# Side-chain replacements in a nanobody against TLR5

Our target was human Toll-like receptor 5 (TLR5), with this sequence: YKYDAYLCFSSKDFTWVQNALLKHLDTQYSDQNRFNLCFEERDFVPGENRIANIQDAIWNSRKIVCLVSRHFLRDGWCLEAFSYAQGRCLSDLNSALIMVVVGSLSQYQLMKHQSIRGFVQKQQYLRWPEDLQDVGWFLHKLSQQI

The starting nanobody, numbered sequentially along its chain, was: EVQLVESGGGLVQPGGSLRLSCAASGFTFSDYAMGWFRQAPGQEREFVALISWSGGSTDYSDSAKGRFTISRDNAKNTVYLQMNSLKPEDTGVYFCAAVEYIYDSSGTFDYWGQGTQVTVSS

Co-folded model of the target and the binder:
């Protein structure tokens, strides 16, 4: 694989993704970080079809991390990417799709979205911590799943 | 338009108490973590207290622990800072701030109020 993980998130969440995840996980942010990550704002080919870029990122990445926020759920491209990544996981027989819930989303709110409903029903997701003291432990846990 | 409006500052003697309020509008208050920061003249803005979007988790600076209590009322879109046992070193401008997702206490917040002055002196 070209990448350890593709990070799928809404562009509205980029500041949080950069400060909370990329600075601690991505090798291009620090040589002490562990993972070669892919994300749209840096790694997508300008001028190419957005669906083609998403498909390439999913197939060229060992893991797909979907950062499911209220903004993610309002972005049809993010939901399409989630559905496409699920198709890969079924054909691969390994769990390549990691779902991370971010923000004040309840299980009831998540269940409204058919694309993610299977993961939500099985509680097959991590939740970004509400307690600042748990952030370091969450990053370690996420790193173990990648 | 997002607005954070602080109130409740003033002049108080050492050992006294103040309760700061921050009224929020222009965003869904219950989706945001809220913080209090303070800045003395010639100093960098420093973290005082943080409360999660639900109110279920709080964090305090070492100087605030045991003396200050952060709380929120999501029905009134308001966050509070109860300050007890005030000291002259607590003097400064106190700012309310809001962020969607907590990741550190560094003061990287999406929205900031204009501040309210707190002066602790004899």
């Amino acid at each position: 694989y070209k990448y350890d993980a593709y990070l799928c998130f809404s562009s509205k969440d980029f500041t949080w993704v950069q400060n909370a995840l990329l600075k601690h996980l991505d090798t291009q942010y620090s040589d002490q970080n562990r993972f070669n990550l892919c994300f749209e704002e840096r790694d997508f080919v300008p001028g190419e079809n957005r669906i083609a870029n998403i498909q390439d990122a999913i197939w060229n990445s060992r893991k797909i991390v979907c950062l499911v926020s209220r903004h993610f759920l309002r972005d049809g491209w993010c939901l399409e990417a989630f559905s496409y990544a699920q198709g890969r996981c079924l054909s691969d027989l390994n769990s390549a799709l990691i779902m991370v819930v971010v923000g004040s989303l309840s299980q009831y709110q998540l269940m409204k979205h058919q694309s993610i409903r299977g993961f939500v029903q099985k509680q097959q997701y991590l939740r970004w911590p509400e307690d600042l003291q748990d952030v370091g432990w969450f990053l370690h846990k996420l790193s173990q799943q990648i | 338009e997002v607005q954070l409006v602080e109130s409740g500052g003033g002049l108080v003697q050492p050992g006294g108490s103040l309760r700061l309020s921050c009224a929020a509008s222009g965003f869904t208050f219950s989706d945001y973590a809220m913080g209090w920061f303070r800045q003395a003249p010639g100093q960098e803005r420093e973290f005082v207290a943080l409360i999660s979007w639900s109110g279920g988790s709080t964090d305090y600076s070492d100087s605030a622990k045991g003396r200050f209590t952060i709380s929120r009322d999501n029905a009134k879109n308001t966050v509070y800072l109860q300050m007890n046992s005030l000291k002259p070193e607590d003097t400064g401008v106190y700012f309310c701030a809001a962020v969607e997702y907590i990741y550190d206490s560094s003061g990287t917040f999406d929205y900031w109020g204009q501040g309210t002055q707190v002066t602790v002196s004899s």

Every effect on binding described here, like every structure, came from a prediction rather than a laboratory test.

## The CDR1 and CDR2 contacts

With Asp31→Gln and Ser57→Tyr installed, the nanobody was predicted to be an inferior binder. Its Asp31 had formed a salt bridge with target Arg70 and a hydrogen bond to target Ser104; neutral glutamine bonded only to Arg70. Tyr57 added a hydrogen bond to target Asp131, but binder Ser54 lost its backbone bond to target Glu130, and binder Tyr103 its bond to target Asn19. Either the missing charge or the bulkier ring could have been responsible.

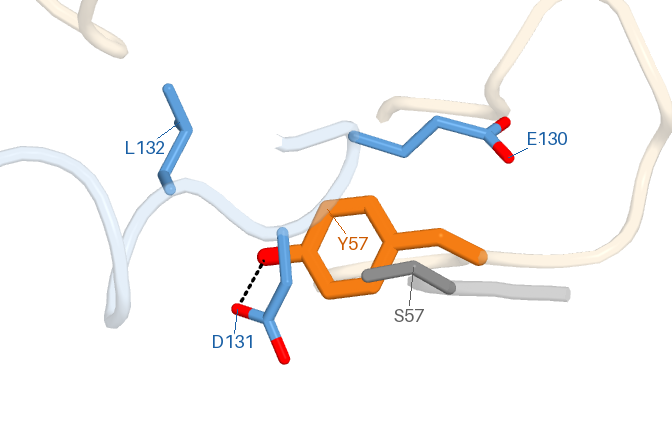
Ser57→Tyr beside target Glu130, Asp131 and Leu132, with the old side chain gray, the new one orange and the target's residues blue. Here and below, any dashes link polar atoms that lie close in one sampled model; the discussion ignores those that don't recur across predictions.

## CDR3 and its surroundings

The next mutant, Glu100→Tyr with Asp104→Met, was predicted to be a far worse binder than the running best, still our starting design. Binder Glu100 had paired with target Arg70 and hydrogen-bonded to target His71, while binder Asp104 only grazed target Leu132. The mutant could not be placed reliably, so we can only suspect that losing the salt bridge mattered.

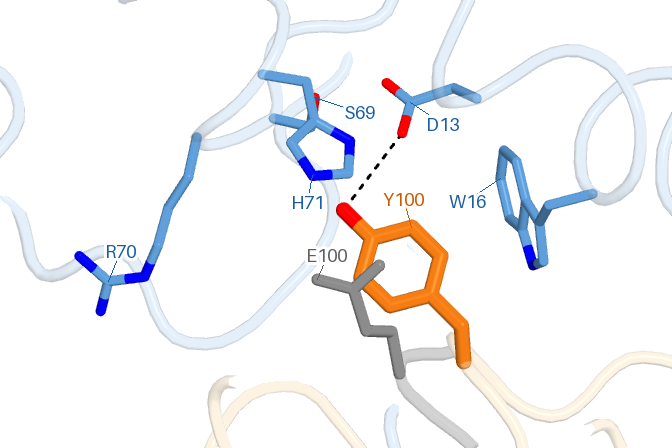
Glu100→Tyr with target Asp13, Trp16, Ser69, Arg70 and His71.

For Ala33→Arg, Val99→Ile and Phe109→Tyr together, the computed verdict was a large setback. None of the original residues had held a steady contact with the target, and no dependable complex emerged to explain the loss. Perhaps larger side chains at the bases of the loops disturbed their shape.

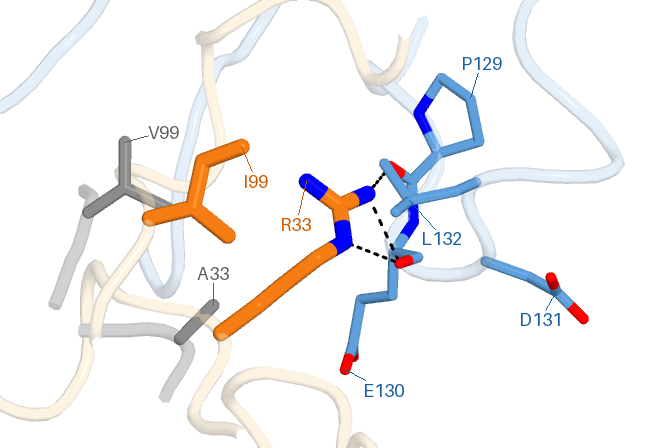
Ala33→Arg and Val99→Ile with target Pro129, Glu130, Asp131 and Leu132.

Were the binder to take on Asp104→Gly and Phe109→Tyr, the prediction said, the result would be a large loss of binding. Binder Asp104 had merely brushed target Leu132, and Phe109 had no lasting partner on the target. Again the binding mode was uncertain. Glycine frees the backbone, so it may have loosened CDR3.

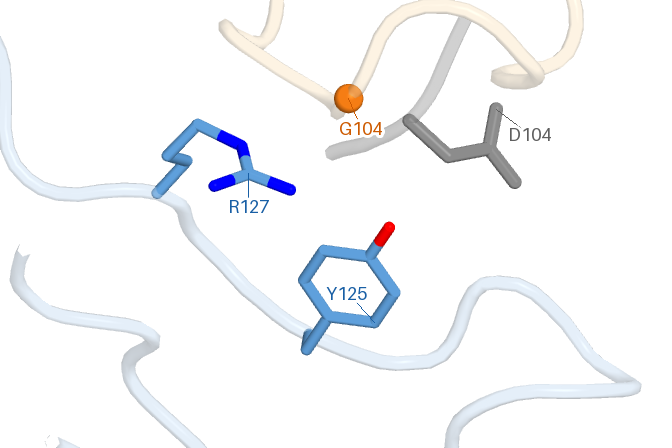
Asp104→Gly, with the old binder laid onto the new pose, near target Tyr125 and Arg127.

## CDR2 and the target's Glu130 loop

When Ser57→Thr, Asp59→Tyr and Phe109→Tyr were modeled, the complex was essentially unaffected, and the starting design stayed. Thr57 rested against target Asp131, as serine had. Tyr59 reached further than aspartate, hydrogen-bonding to target Asp131 and the backbone of Leu132, while Tyr109 stayed out of the interface. Notice that extra contacts brought no predicted gain.

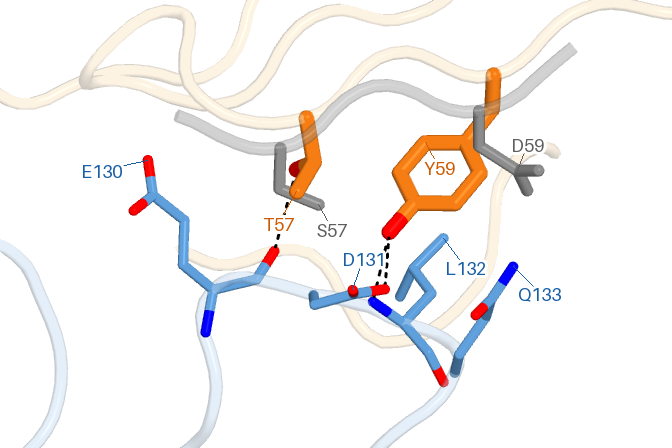
Asp59→Tyr and Ser57→Thr beside target Glu130, Asp131, Leu132 and Gln133.

With Trp53→Tyr and Phe109→Tyr installed, the nanobody was predicted to be a superior binder, and it became the running best. Tyr53 lay against target Ser104 and Glu130 just as tryptophan had, and position 109 still made no steady contact. The contacts did not explain the gain, and neither replacement could claim it alone.

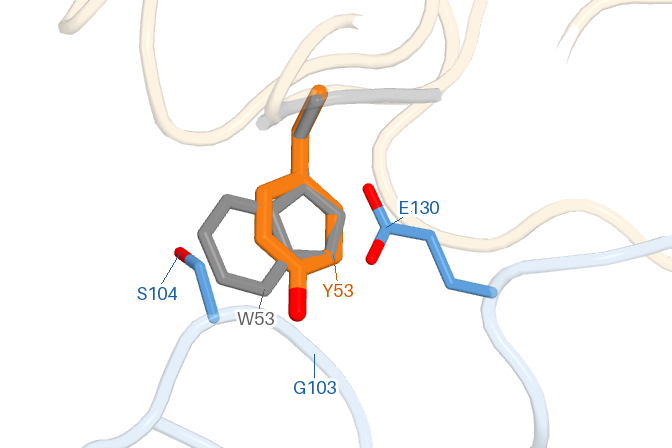
Trp53→Tyr beside target Gly103, Ser104 and Glu130.

Tyr53→Trp with Thr108→Glu went down as a neutral change in predicted binding, and was not kept. Either ring at 53 covered target Ser104 and Glu130, and Glu108 leaned on target Thr15 as threonine had. Unless two effects canceled, this surface accepted both aromatic residues about equally.

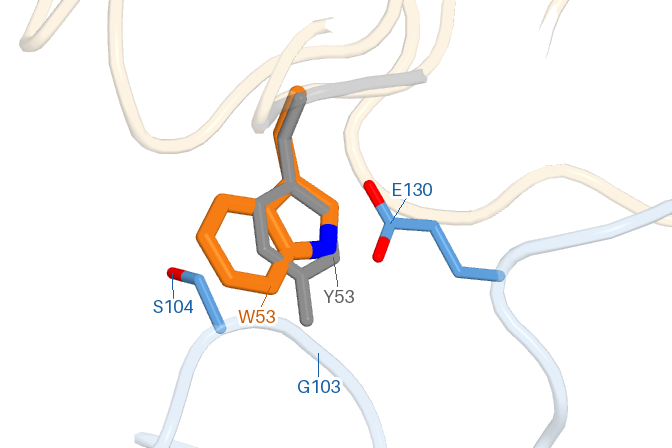
Tyr53→Trp beside target Gly103, Ser104 and Glu130.

## Binder position 53 and the length of CDR3

The computed verdict on Tyr53→Trp with Tyr103→Leu was a large setback. Binder Tyr103 had spread across Trp16, Asn19 and Ala20 on a target helix, and leucine no longer reached Asn19. Trp53 gained a hydrogen bond to target Glu130, so the likelier cause was leucine, which lacks a broad, flat ring to lay against that helix.

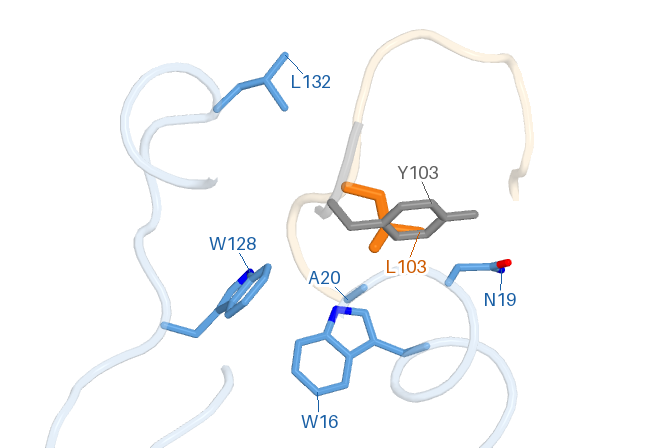
Tyr103→Leu with target Trp16, Asn19, Ala20, Trp128 and Leu132.

Were the running best to take on Tyr53→Trp and Val99→Pro, the expected result would be a severe loss of binding. Binder Val99 had made no steady target contact, and the mutant gave no trustworthy pose. Since tryptophan had been tolerated at 53, suspicion fell on proline, which restricts the backbone and could have distorted the start of CDR3.

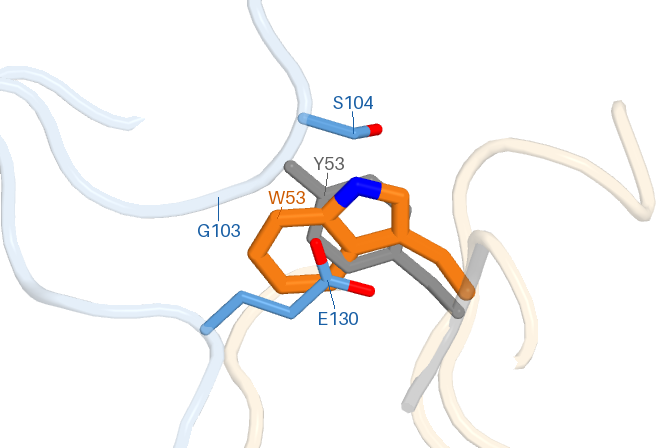
Tyr53→Trp with target Gly103, Ser104 and Glu130.

When Tyr53→Trp and Asp104→Pro were modeled, the complex was destabilized. Yet Pro104 sat more closely on target Leu132 than aspartate had, Trp53 hydrogen-bonded to target Glu130, and binder Tyr101 gained packing against target Asp13 and Ser69. These contacts did not account for the loss; strain in the loop was one possibility.

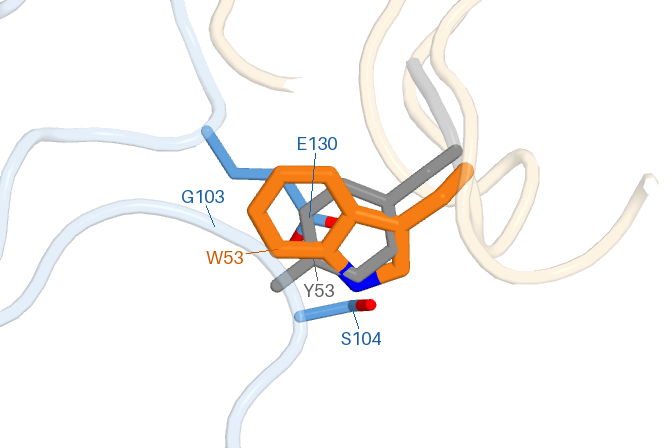
Tyr53→Trp near target Gly103, Ser104 and Glu130.

With Tyr53→Trp and Ala98→Arg in place, the nanobody was predicted to be a far inferior binder. Trp53 kept the packing on target Ser104 and Glu130, and neither residue at 98 engaged the target, but binder Ser54 lost its backbone hydrogen bond to target Glu130. A long, charged side chain at the base of CDR3 may have disrupted the nanobody's own packing.

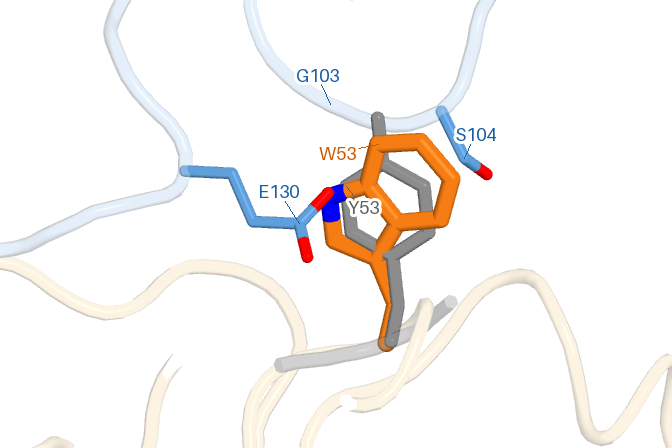
Tyr53→Trp alongside target Gly103, Ser104 and Glu130.

Gly107→Gln, on its own, was predicted to give a better binder, and this mutant became the running best. Here we could credit a single replacement, although neither residue touched the target steadily. With no contact to explain it, one reasonable inference was that replacing a flexible glycine helped CDR3 hold its shape.

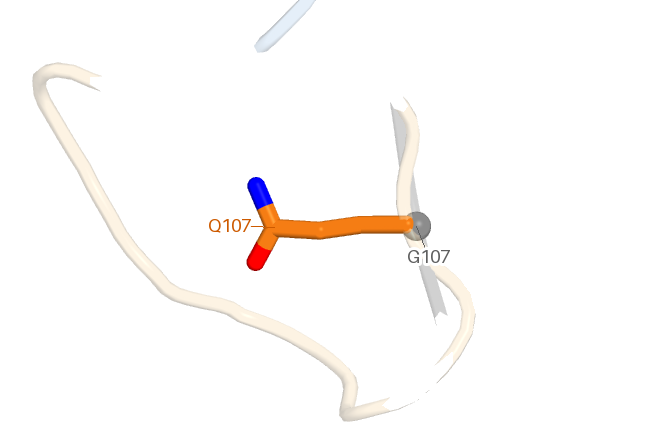
Gly107→Gln, with no target residue close enough to be drawn.

For Tyr53→Trp, Glu100→Gln and Gln107→Gly, the prediction amounted to a major setback. Binder Glu100, despite lying near the like charge of target Asp13, had held target Arg70 and His71. Glutamine, similar in size but uncharged, lost both bonds and only skimmed target Trp16 and His71. That pointed to the charge, although this mutant also gave up the helpful Gln107, and Trp53 lost touch with target Gly103.

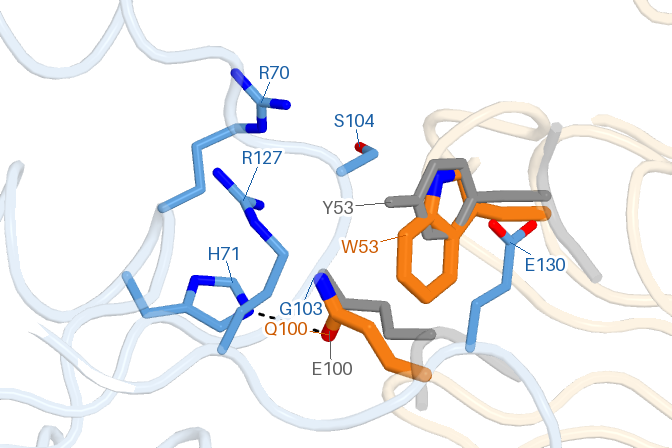
Tyr53→Trp and Glu100→Gln with target Arg70, His71, Gly103, Ser104, Arg127 and Glu130.

## CDR1 and the target's stretch from Trp128 to Leu132

Were the binder to adopt Phe27→Arg, Tyr53→Trp and Gln107→Gly, binding would be expected to fall sharply. Neither residue at 27 contacted the target steadily. Trp53 did not reach target Gly103 as tyrosine had, and binder Asp59 came away from target Leu132, modest changes for so large a loss. Phe27 often supports the fold of CDR1, so replacing it may have compounded the loss of Gln107.

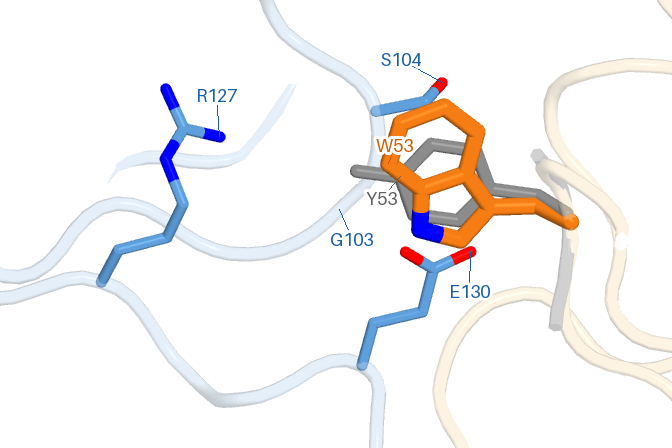
Tyr53→Trp with target Gly103, Ser104, Arg127 and Glu130.

When Tyr53→Trp, Ile102→Arg and Gln107→Gly were modeled, the complex was strongly destabilized. Trp53 kept tyrosine's contacts, and Arg102 kept isoleucine's backbone hydrogen bond to target Trp128 and its packing against Leu132. Elsewhere, though, binder Glu100 lost its salt bridge to target Arg70, binder Tyr103 its bond to target Asn19, and binder Asp59 its contact with target Leu132. A positive charge at this hydrophobic spot may have unsettled the loop, as may the returning glycine.

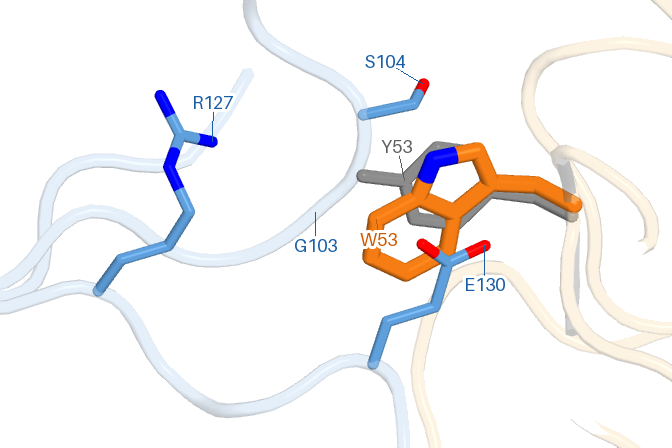
Tyr53→Trp near target Gly103, Ser104, Arg127 and Glu130.

With Ala33→Tyr, Tyr53→Trp and Ser105→Ala installed, the nanobody was predicted to be a slightly superior binder, and all three entered the running best. Where alanine had made no steady contact, Tyr33 lay against target Glu130 and hydrogen-bonded to its backbone. Contacts at 53 and 105 were unchanged. Binder Ser57 gained a bond to target Asp131, and binder Tyr101 one to the backbone of target Arg70. Binder Glu100 escaped target Asp13 but lost its bond to His71, and binder Asp59 left target Leu132. Tyr33 plausibly contributed, though it was never tested alone.

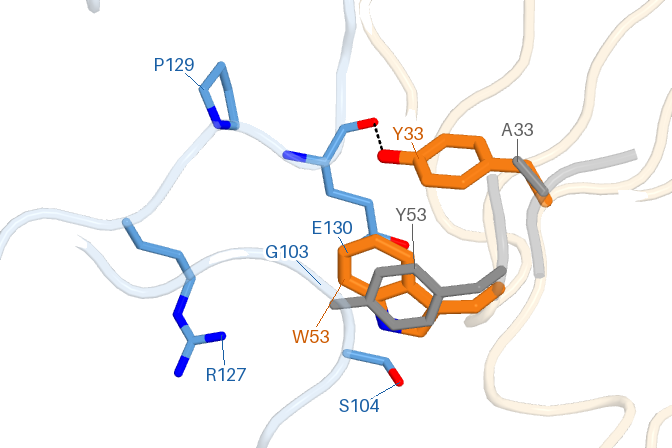
Tyr53→Trp and Ala33→Tyr with target Gly103, Ser104, Arg127, Pro129 and Glu130.

Asp59→Leu with Ile102→Met went down as a slightly better binder in the prediction, and both were carried forward. Leu59 brushed target Leu132, where aspartate no longer had a steady contact. Met102 preserved isoleucine's backbone hydrogen bonds to target Trp16 and Trp128 and its packing against Leu132. The contacts hardly changed, but a less polar, more adaptable surface may have suited that target leucine.

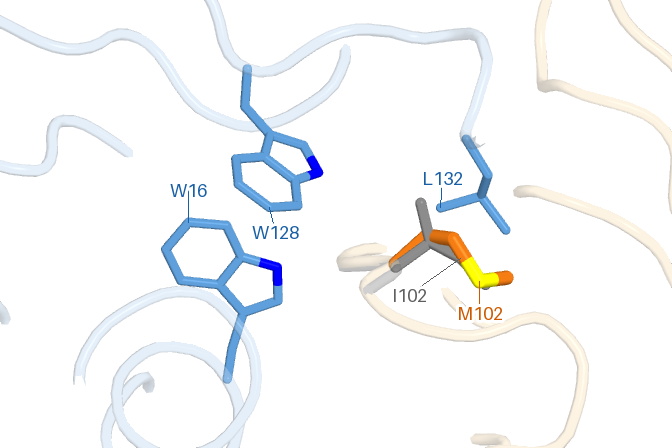
Ile102→Met with target Trp16, Trp128 and Leu132.

## The interface as a whole

That mutant was the best overall, with a confidently modeled interface and far better predicted binding than the start. It carried Ala33→Tyr, Asp59→Leu, Ile102→Met, Ser105→Ala, Gly107→Gln and Phe109→Tyr, with position 53 back at tryptophan.

Its sequence was: EVQLVESGGGLVQPGGSLRLSCAASGFTFSDYYMGWFRQAPGQEREFVALISWSGGSTLYSDSAKGRFTISRDNAKNTVYLQMNSLKPEDTGVYFCAAVEYMYDASQTYDYWGQGTQVTVSS

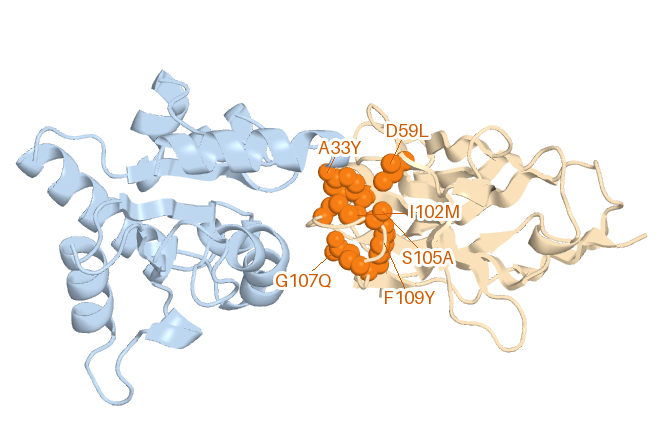
The whole final complex, with the target pale blue, the binder pale orange and the side chains that differ from the start as orange spheres.

So what did this target want? The predictions favored acidic residues at binder positions 31 and 100, both paired with target Arg70. Around target Glu130 and Asp131, they favored the binder's small hydrogen-bonding Ser52, Ser54 and Ser57, alongside tyrosine at 33 and either tryptophan or tyrosine at 53. In CDR3, they favored the rings of Tyr101 and Tyr103 against target Trp16 and its neighbors, and a hydrophobic residue at 102 against target Leu132. Away from the contacts, they preferred glutamine to glycine at 107.

The choices to avoid were less certain, because each came with other replacements. The predictions disfavored mutants that neutralized binder position 31 or 100, swapped the ring at 103 for leucine, put arginine at 27, 33, 98 or 102, or altered the CDR3 backbone with proline at 99 or with proline or glycine at 104.